Biochemist: How does a small helical protein grip a surface where leucines and isoleucine lie among charged and polar side chains? That is the problem at this site on a sigma-70 family RNA polymerase sigma factor from an unclassified Methylibium.

The target sequence is: MTPSTADTAATVRNEQLHQHGALVRRIAKRMRARLPANVEMDELLQAGLIGLNEAITRFEESFGASFDTYASRRIEGAMLDSLRAADTLSRDARAHQRAIRAAVQALEHRLLRPPRAME

The starting minibinder, of 73 residues, is: SEEEILKIMVELAEEVYEASKNKKTSFSEAAFNAMVKFLNEALNSGVSNEEANELLKKFRKLVKELLEEELKQ

Folding the sequences together gives this model.
Amino acid sequence: MTPSTADTAATVRNEQLHQHGALVRRIAKRMRARLPANVEMDELLQAGLIGLNEAITRFEESFGASFDTYASRRIEGAMLDSLRAADTLSRDARAHQRAIRAAVQALEHRLLRPPRAME
Amino acid sequence: SEEEILKIMVELAEEVYEASKNKKTSFSEAAFNAMVKFLNEALNSGVSNEEANELLKKFRKLVKELLEEELKQ
């Protein structure tokens, strides 16, 4: 079967995110074991997924390394960067608080809109 | 569009809540699966990688806040 060029590109990207999810999980487990107990697994997974997405976007065969090697480096780096950002708590706490407020407001807007069913 | 992405975000957050409440999967497992789905849908909607990554951060915080509120009750 020969898919179109556009279908192939979108399919490859979606498959790469799913295919390498296990890599993100493995790296997160390894790093979690070496980090303080208050570091949450979902935080590491989210940071790692951003790193994976960037690796998929930027990887070139000319780099001379396998994708897994390149992606692992970017995933680990993204996780470490996330932890460093958490160390600047007073500013980031206010940014976090604003993000939570925005999410609550978005939920309130959904509930205030006339939906077909209330939940 | 912004409204479409927000709707997807809320729908996937509800999926994580239901999966976790029904004990089908752990929170981190359910959250990761939803984050992958959300990132794919955001990217397919045509937003930039940078926008999709920022939306993913907001999605995780929404999901976590939703479950923390439920557990406090």
């Amino acid at each position: 079967m020969t898919p179109s060029t556009a279908d192939t590109a979108a399919t490859v990207r979606n498959e790469q995110l799913h295919q390498h999810g296990a890599l993100v999980r493995r790296i997160a487990k390894r790093m979690r074991a070496r980090l303080p107990a208050n570091v949450e697994m979902d935080e590491l997974l989210q940071a790692g997924l951003i790193g994976l997405n960037e690796a998929i976007t930027r990887f070139e065969e000319s780099f001379g390394a396998s994708f897994d090697t390149y992606a692992s480096r970017r995933i680990e780096g993204a996780m470490l960067d996330s932890l460093r950002a958490a160390d600047t708590l007073s500013r980031d706490a206010r940014a976090h608080q604003r993000a939570i407020r925005a999410a609550v407001q978005a939920l309130e807007h959904r509930l205030l809109r006339p939906p077909r069913a209330m939940e | 569009s912004e409204e479409e992405i927000l709707k997807i975000m809320v729908e996937l957050a509800e999926e994580v809540y239901e999966a976790s409440k029904n004990k089908k999967t752990s929170f981190s497992e359910a959250a990761f699966n939803a984050m992958v789905k959300f990132l794919n849908e955001a990217l397919n909607s045509g937003v930039s990688n940078e926008e999709a990554n920022e939306l993913l951060k907001k999605f995780r915080k929404l999901v976590k806040e939703l479950l923390e509120e439920e557990l406090k009750q």

Structural biologist: None of these binders has been made or assayed, so every structure and outcome is a prediction. We compare each variant with the template, the best design so far.

Biochemist: Binder F27 rests against target D42, and binder S28 against target M41. If I order F27N with S28N, is it predicted to bind better or worse?

Structural biologist: Worse, by prediction, so the template stays. N28 still meets target M41, but N27 finds no steady partner, and binder K64 loses its salt bridge to target D42. Reduced contact around that aspartate may be the cost.

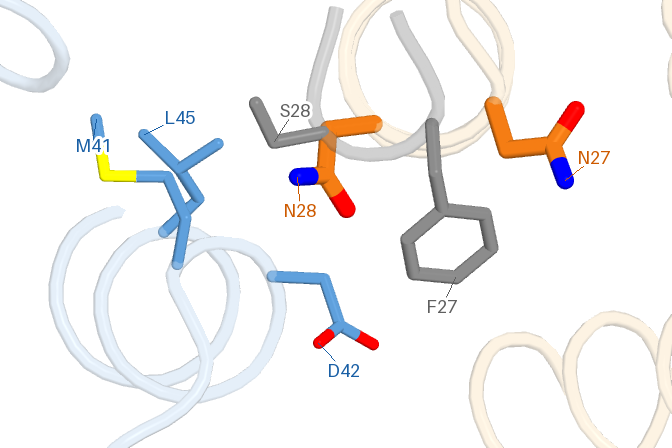
F27N and S28N near target M41, D42 and L45, with old side chains gray, new ones orange and target residues blue. Throughout, dashed lines are the polar contacts of just the one model drawn; the text counts only contacts that most of the models share.

Biochemist: Take those positions again, plus binder E29, which has no steady contact. Rate F27K, S28F and E29Y together for predicted affinity.

Structural biologist: Strongly negative, most likely. The model cannot place this variant reliably, so there are no new contacts to interpret and no single mutation to blame.

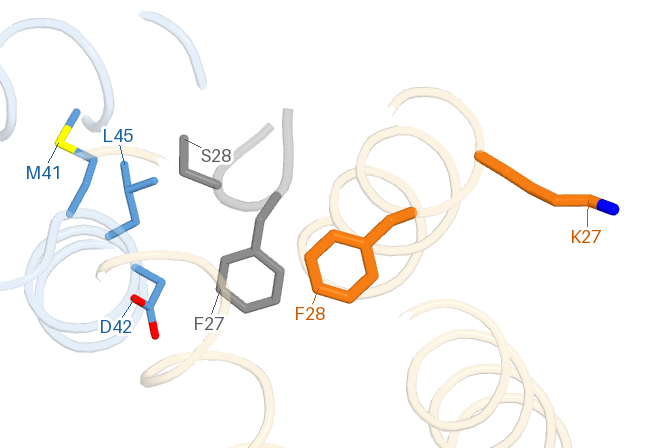
F27K and S28F near target M41, D42 and L45, with the variant laid onto the template's pose.

Biochemist: Binder N44 only grazes target N14. Suppose I say N44F would impair recognition. True?

Structural biologist: Not true; predicted recognition stays steady. The ring settles against target A10 and the pose shifts, but so small a partner may offer little surface to bury. We keep N44.

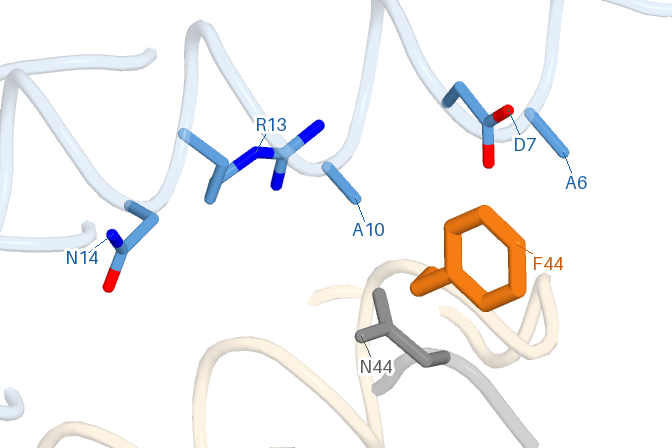
N44F near target A10, R13 and N14.

Biochemist: Binder E14, in the first helix, forms a salt bridge with target R110. Is weaker binding predicted for E14P?

Structural biologist: No; better binding is predicted, and E14P enters the template. Proline gives up the bridge, makes no steady target contact and usually disrupts helices, so the contacts leave this gain unexplained.

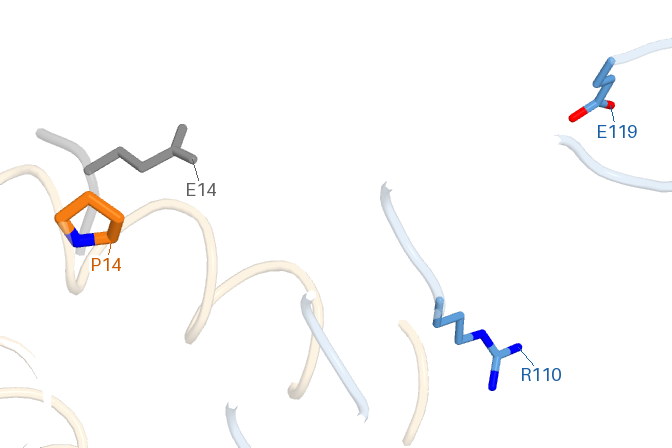
E14P near target R110 and E119.

Biochemist: Binder S28 lies against target M41. Is S28A a better or worse choice?

Structural biologist: Neither; the prediction is about the same, and we keep serine. Alanine still touches target M41, while the pose shifts and binder N49 gains a hydrogen bond to target R13. The serine hydroxyl appears dispensable.

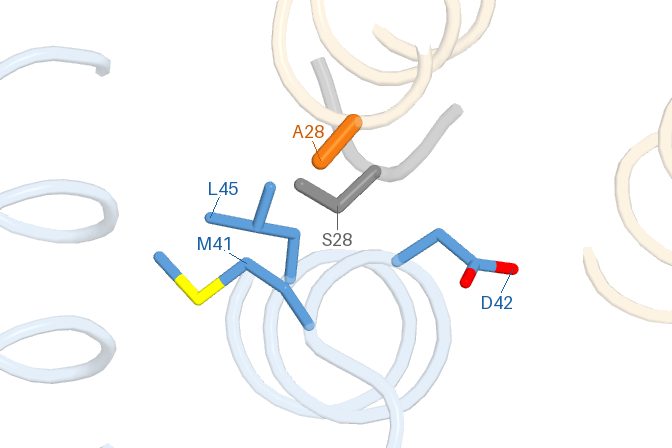
S28A near target M41, D42 and L45.

Biochemist: Binder F32 nestles among target G21, V24, R25, L45 and L49. Binder R60 touches target E43, pairs with D42 and hydrogen-bonds to Q46, while binder K61 has no steady partner. How do you rate F32W, R60N and K61F together?

Structural biologist: Very negative for predicted affinity. W32 reaches target L52 but loses R25 and L45. N60 keeps only a contact with target Q46, and F61 meets target Q97. Binder K64 also gives up its bridge to target D42 and gains one to E43. Poorer ring fit and lost charge pairing could both contribute.

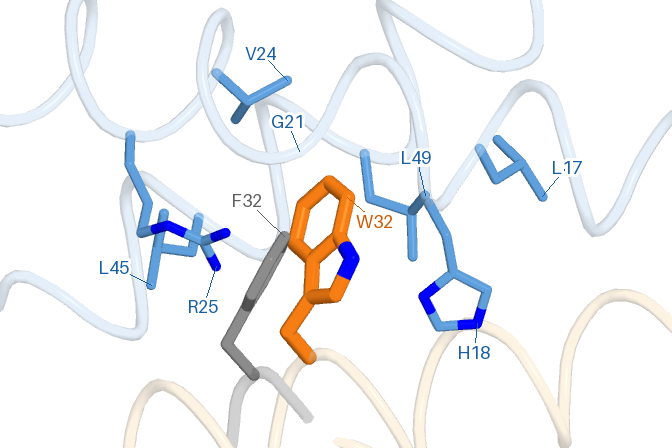
F32W among target G21, V24, R25, L45 and L49.

Biochemist: Binder V36 touches target L49. V36T would impair recognition: true or not?

Structural biologist: Not true; modelled recognition holds level, and valine stays. Threonine contacts target H18 instead, and binder L66 picks up target L107. Its similar branched shape may suit this border between polar and nonpolar surface equally well.

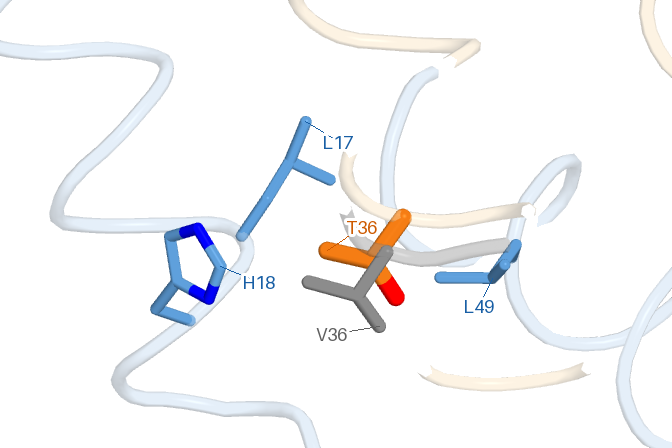
V36T near target L17, H18 and L49.

Biochemist: Binder N40 sits against target N14, and binder K72 has no steady contact. Is N40I with K72R expected to bind less well?

Structural biologist: No, better binding is expected, and both join the template. I40 spans target N14, L17 and H18, while R72 remains unengaged. Added nonpolar packing is the plausible reason, although neither mutation is examined alone.

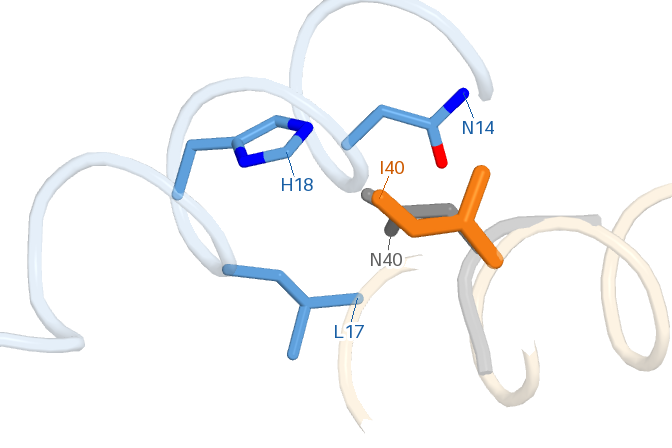
N40I near target N14, L17 and H18.

Biochemist: Binder N44 now hydrogen-bonds to target R13, and binder K64 bridges target E40 and D42. Is N44Y with K64M predicted to bind better or worse?

Structural biologist: Much worse; predicted binding drops sharply. Y44 only brushes target A10, M64 hardly reaches target D42, and binder F27 loses that aspartate too. Since an earlier template tolerates a ring at 44, I suspect the missing lysine charge, but the lost hydrogen bond could also matter.

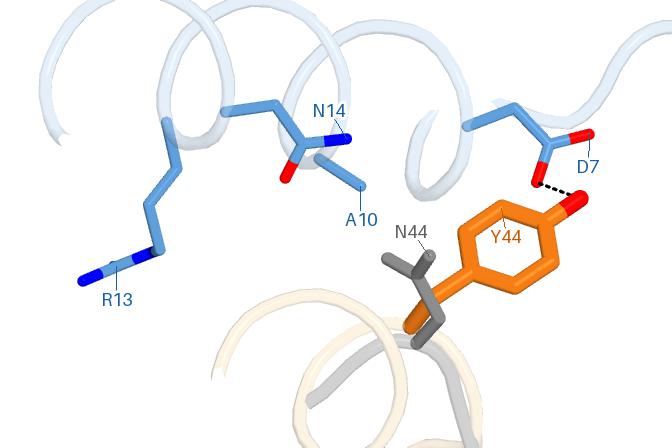
N44Y near target A10, R13 and N14.

Biochemist: Binder K57 lies along target Q46 and I50. Is K57T positive, negative or null for predicted affinity?

Structural biologist: Negative, most likely. Threonine hydrogen-bonds to target Q46 but loses I50. Lysine's long hydrocarbon stem probably covers that isoleucine in a way the shorter side chain cannot, so K57 stays.

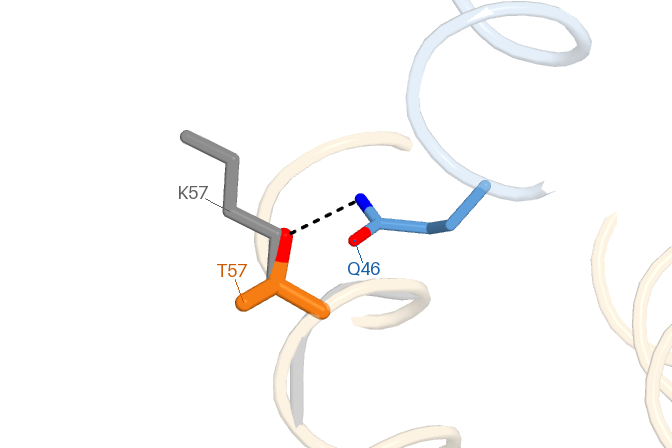
K57T near target Q46, with the old binder laid onto the new pose.

Biochemist: Binder I40 covers target N14, L17 and H18, and K57 still covers target Q46 and I50. Is it true that I40S with K57L would impair recognition?

Structural biologist: True, and severely, according to the prediction. S40 only skims target A10 and N14, and L57 keeps target Q46 without I50. The pose shifts, and binder N44 loses its bond to target R13. Binder V36 gains target L17 and H18, and binder K58 gains target H96, but these apparently cannot replace the lost packing.

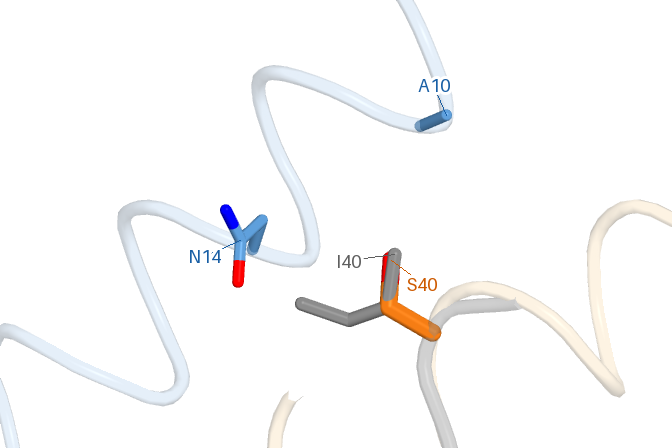
I40S near target A10 and N14, with the old binder laid onto the new pose.

Biochemist: Binder F32 still occupies its patch around target V24 and L45, and binder N49 hydrogen-bonds to target T57. Is weaker binding expected from F32W with N49H?

Structural biologist: Yes, weaker binding is predicted. W32 again loses target R25 and L45, and H49 bonds to target N53 instead. Nearby packing rearranges, with binder L39 losing target L17 and binder L43 losing target R13. Tryptophan may be too bulky here, though it never appears as a lone mutation.

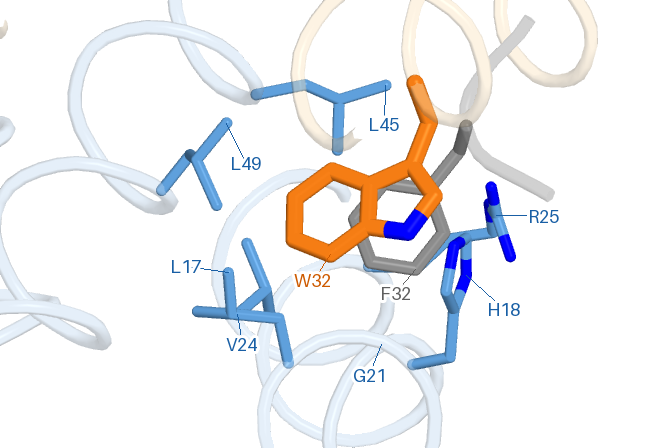
F32W near target G21, V24, R25, L45 and L49.

Biochemist: Binder N44 has its hydrogen bond to target R13. If I order N44D, is the predicted binding better or worse?

Structural biologist: Neither, in the model, so the template is unchanged. Aspartate forms a salt bridge with target R13 and a hydrogen bond to target N14. The cost of stripping water from those charges may offset their attraction.

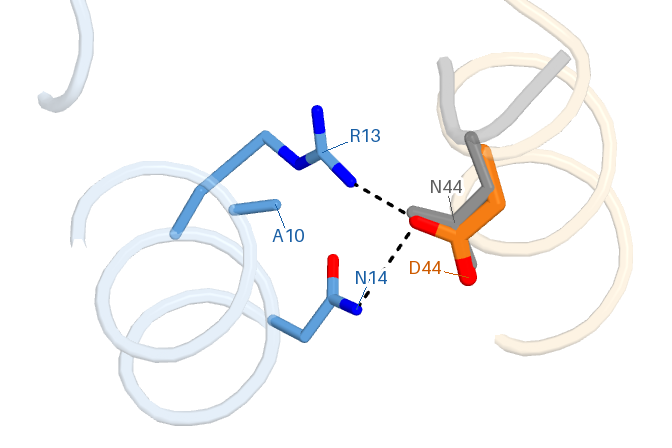
N44D near target A10, R13 and N14.

Biochemist: Now combine N44D, at that same R13 contact, with L55Y and L66M, where neither binder leucine steadily touches the target. How do you rate the predicted affinity?

Structural biologist: Positive, most likely, and all three enter the template. D44 engages target R13 and N14 as before, while Y55 and M66 have no steady partners. Since N44D alone is neutral, one or both of the others seem to contribute, perhaps through the binder's own packing. The interface contacts do not explain it.

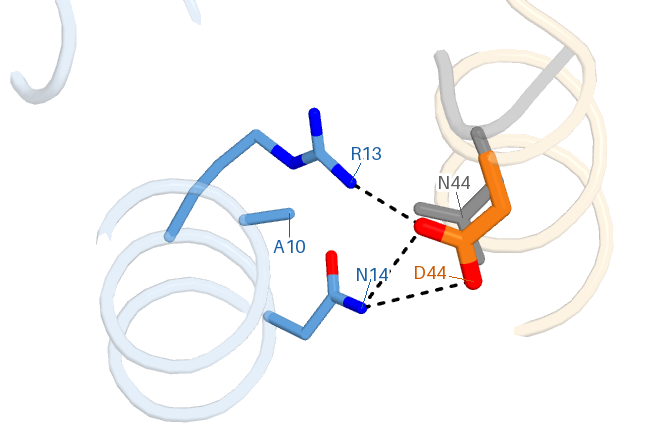
N44D in this combined variant, near target A10, R13 and N14.

Biochemist: Binder V36 rests on target L49. I propose that V36I would impair recognition. True?

Structural biologist: Not true; computed recognition is about unchanged, so valine remains. Isoleucine meets the same leucine, and its extra carbon seems to add nothing useful.

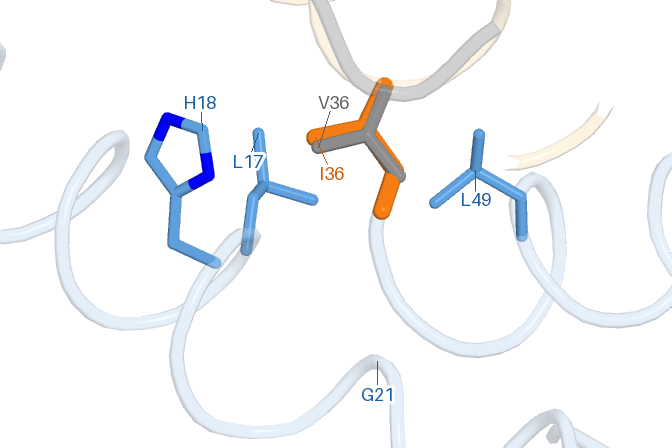
V36I near target L17, H18, G21 and L49.

Biochemist: Neither binder K37 nor E70 has a steady target contact. Is poorer binding expected from K37D with E70A?

Structural biologist: No, comparable binding is predicted, and neither is kept. D37 just grazes target H18 and A70 stays unengaged, so both charge changes probably fall outside the main interface.

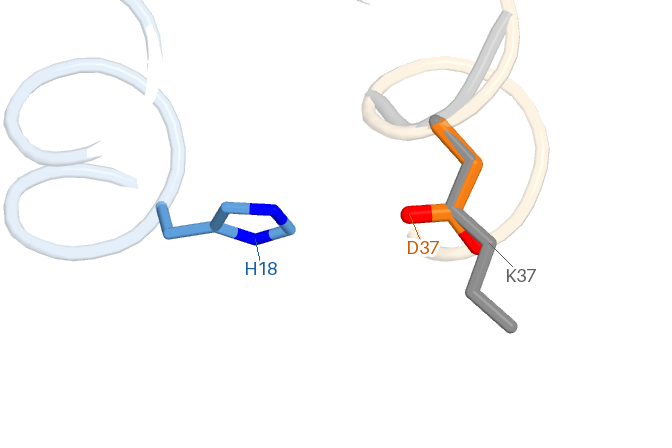
K37D near target H18, with the old binder laid onto the new pose.

Biochemist: Which design comes out best overall?

Structural biologist: The one carrying E14P, N40I, N44D, L55Y, L66M and K72R. It is predicted to bind far better than the start, with a confidently modelled interface.

Its sequence is: SEEEILKIMVELAPEVYEASKNKKTSFSEAAFNAMVKFLIEALDSGVSNEEANEYLKKFRKLVKEMLEEELRQ

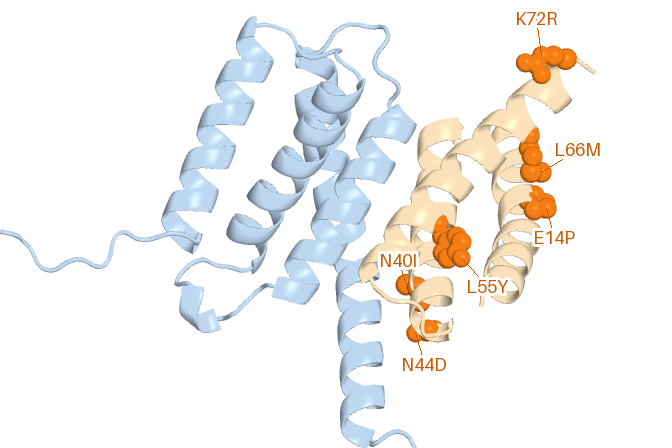
The final complex, with the target pale blue, the binder pale orange and side chains that differ from the start as orange spheres.

Biochemist: So what does this target want from a binder?

Structural biologist: The predictions favor a nonpolar face on the binder's second helix. F32 fits among target G21, V24, R25, L45 and L49, and I40 covers target N14, L17 and H18. Binder M35 and L39 add packing, though neither is varied. Position 36 accepts valine, threonine or isoleucine, and 28 accepts serine or alanine.

On the third helix, they favor long, positive side chains: K57 lying across target Q46 and I50, and R60 and K64 pairing with the acidic patch around target D42. Binder F27 sits beside that aspartate too. Binder D44 complements target R13, but brings no predicted gain alone.

They argue against threonine at binder position 57. With less certainty, because these mutations come in groups, they also disfavor tryptophan at 32, serine at 40, replacing F27, and removing the charge at 60 or 64.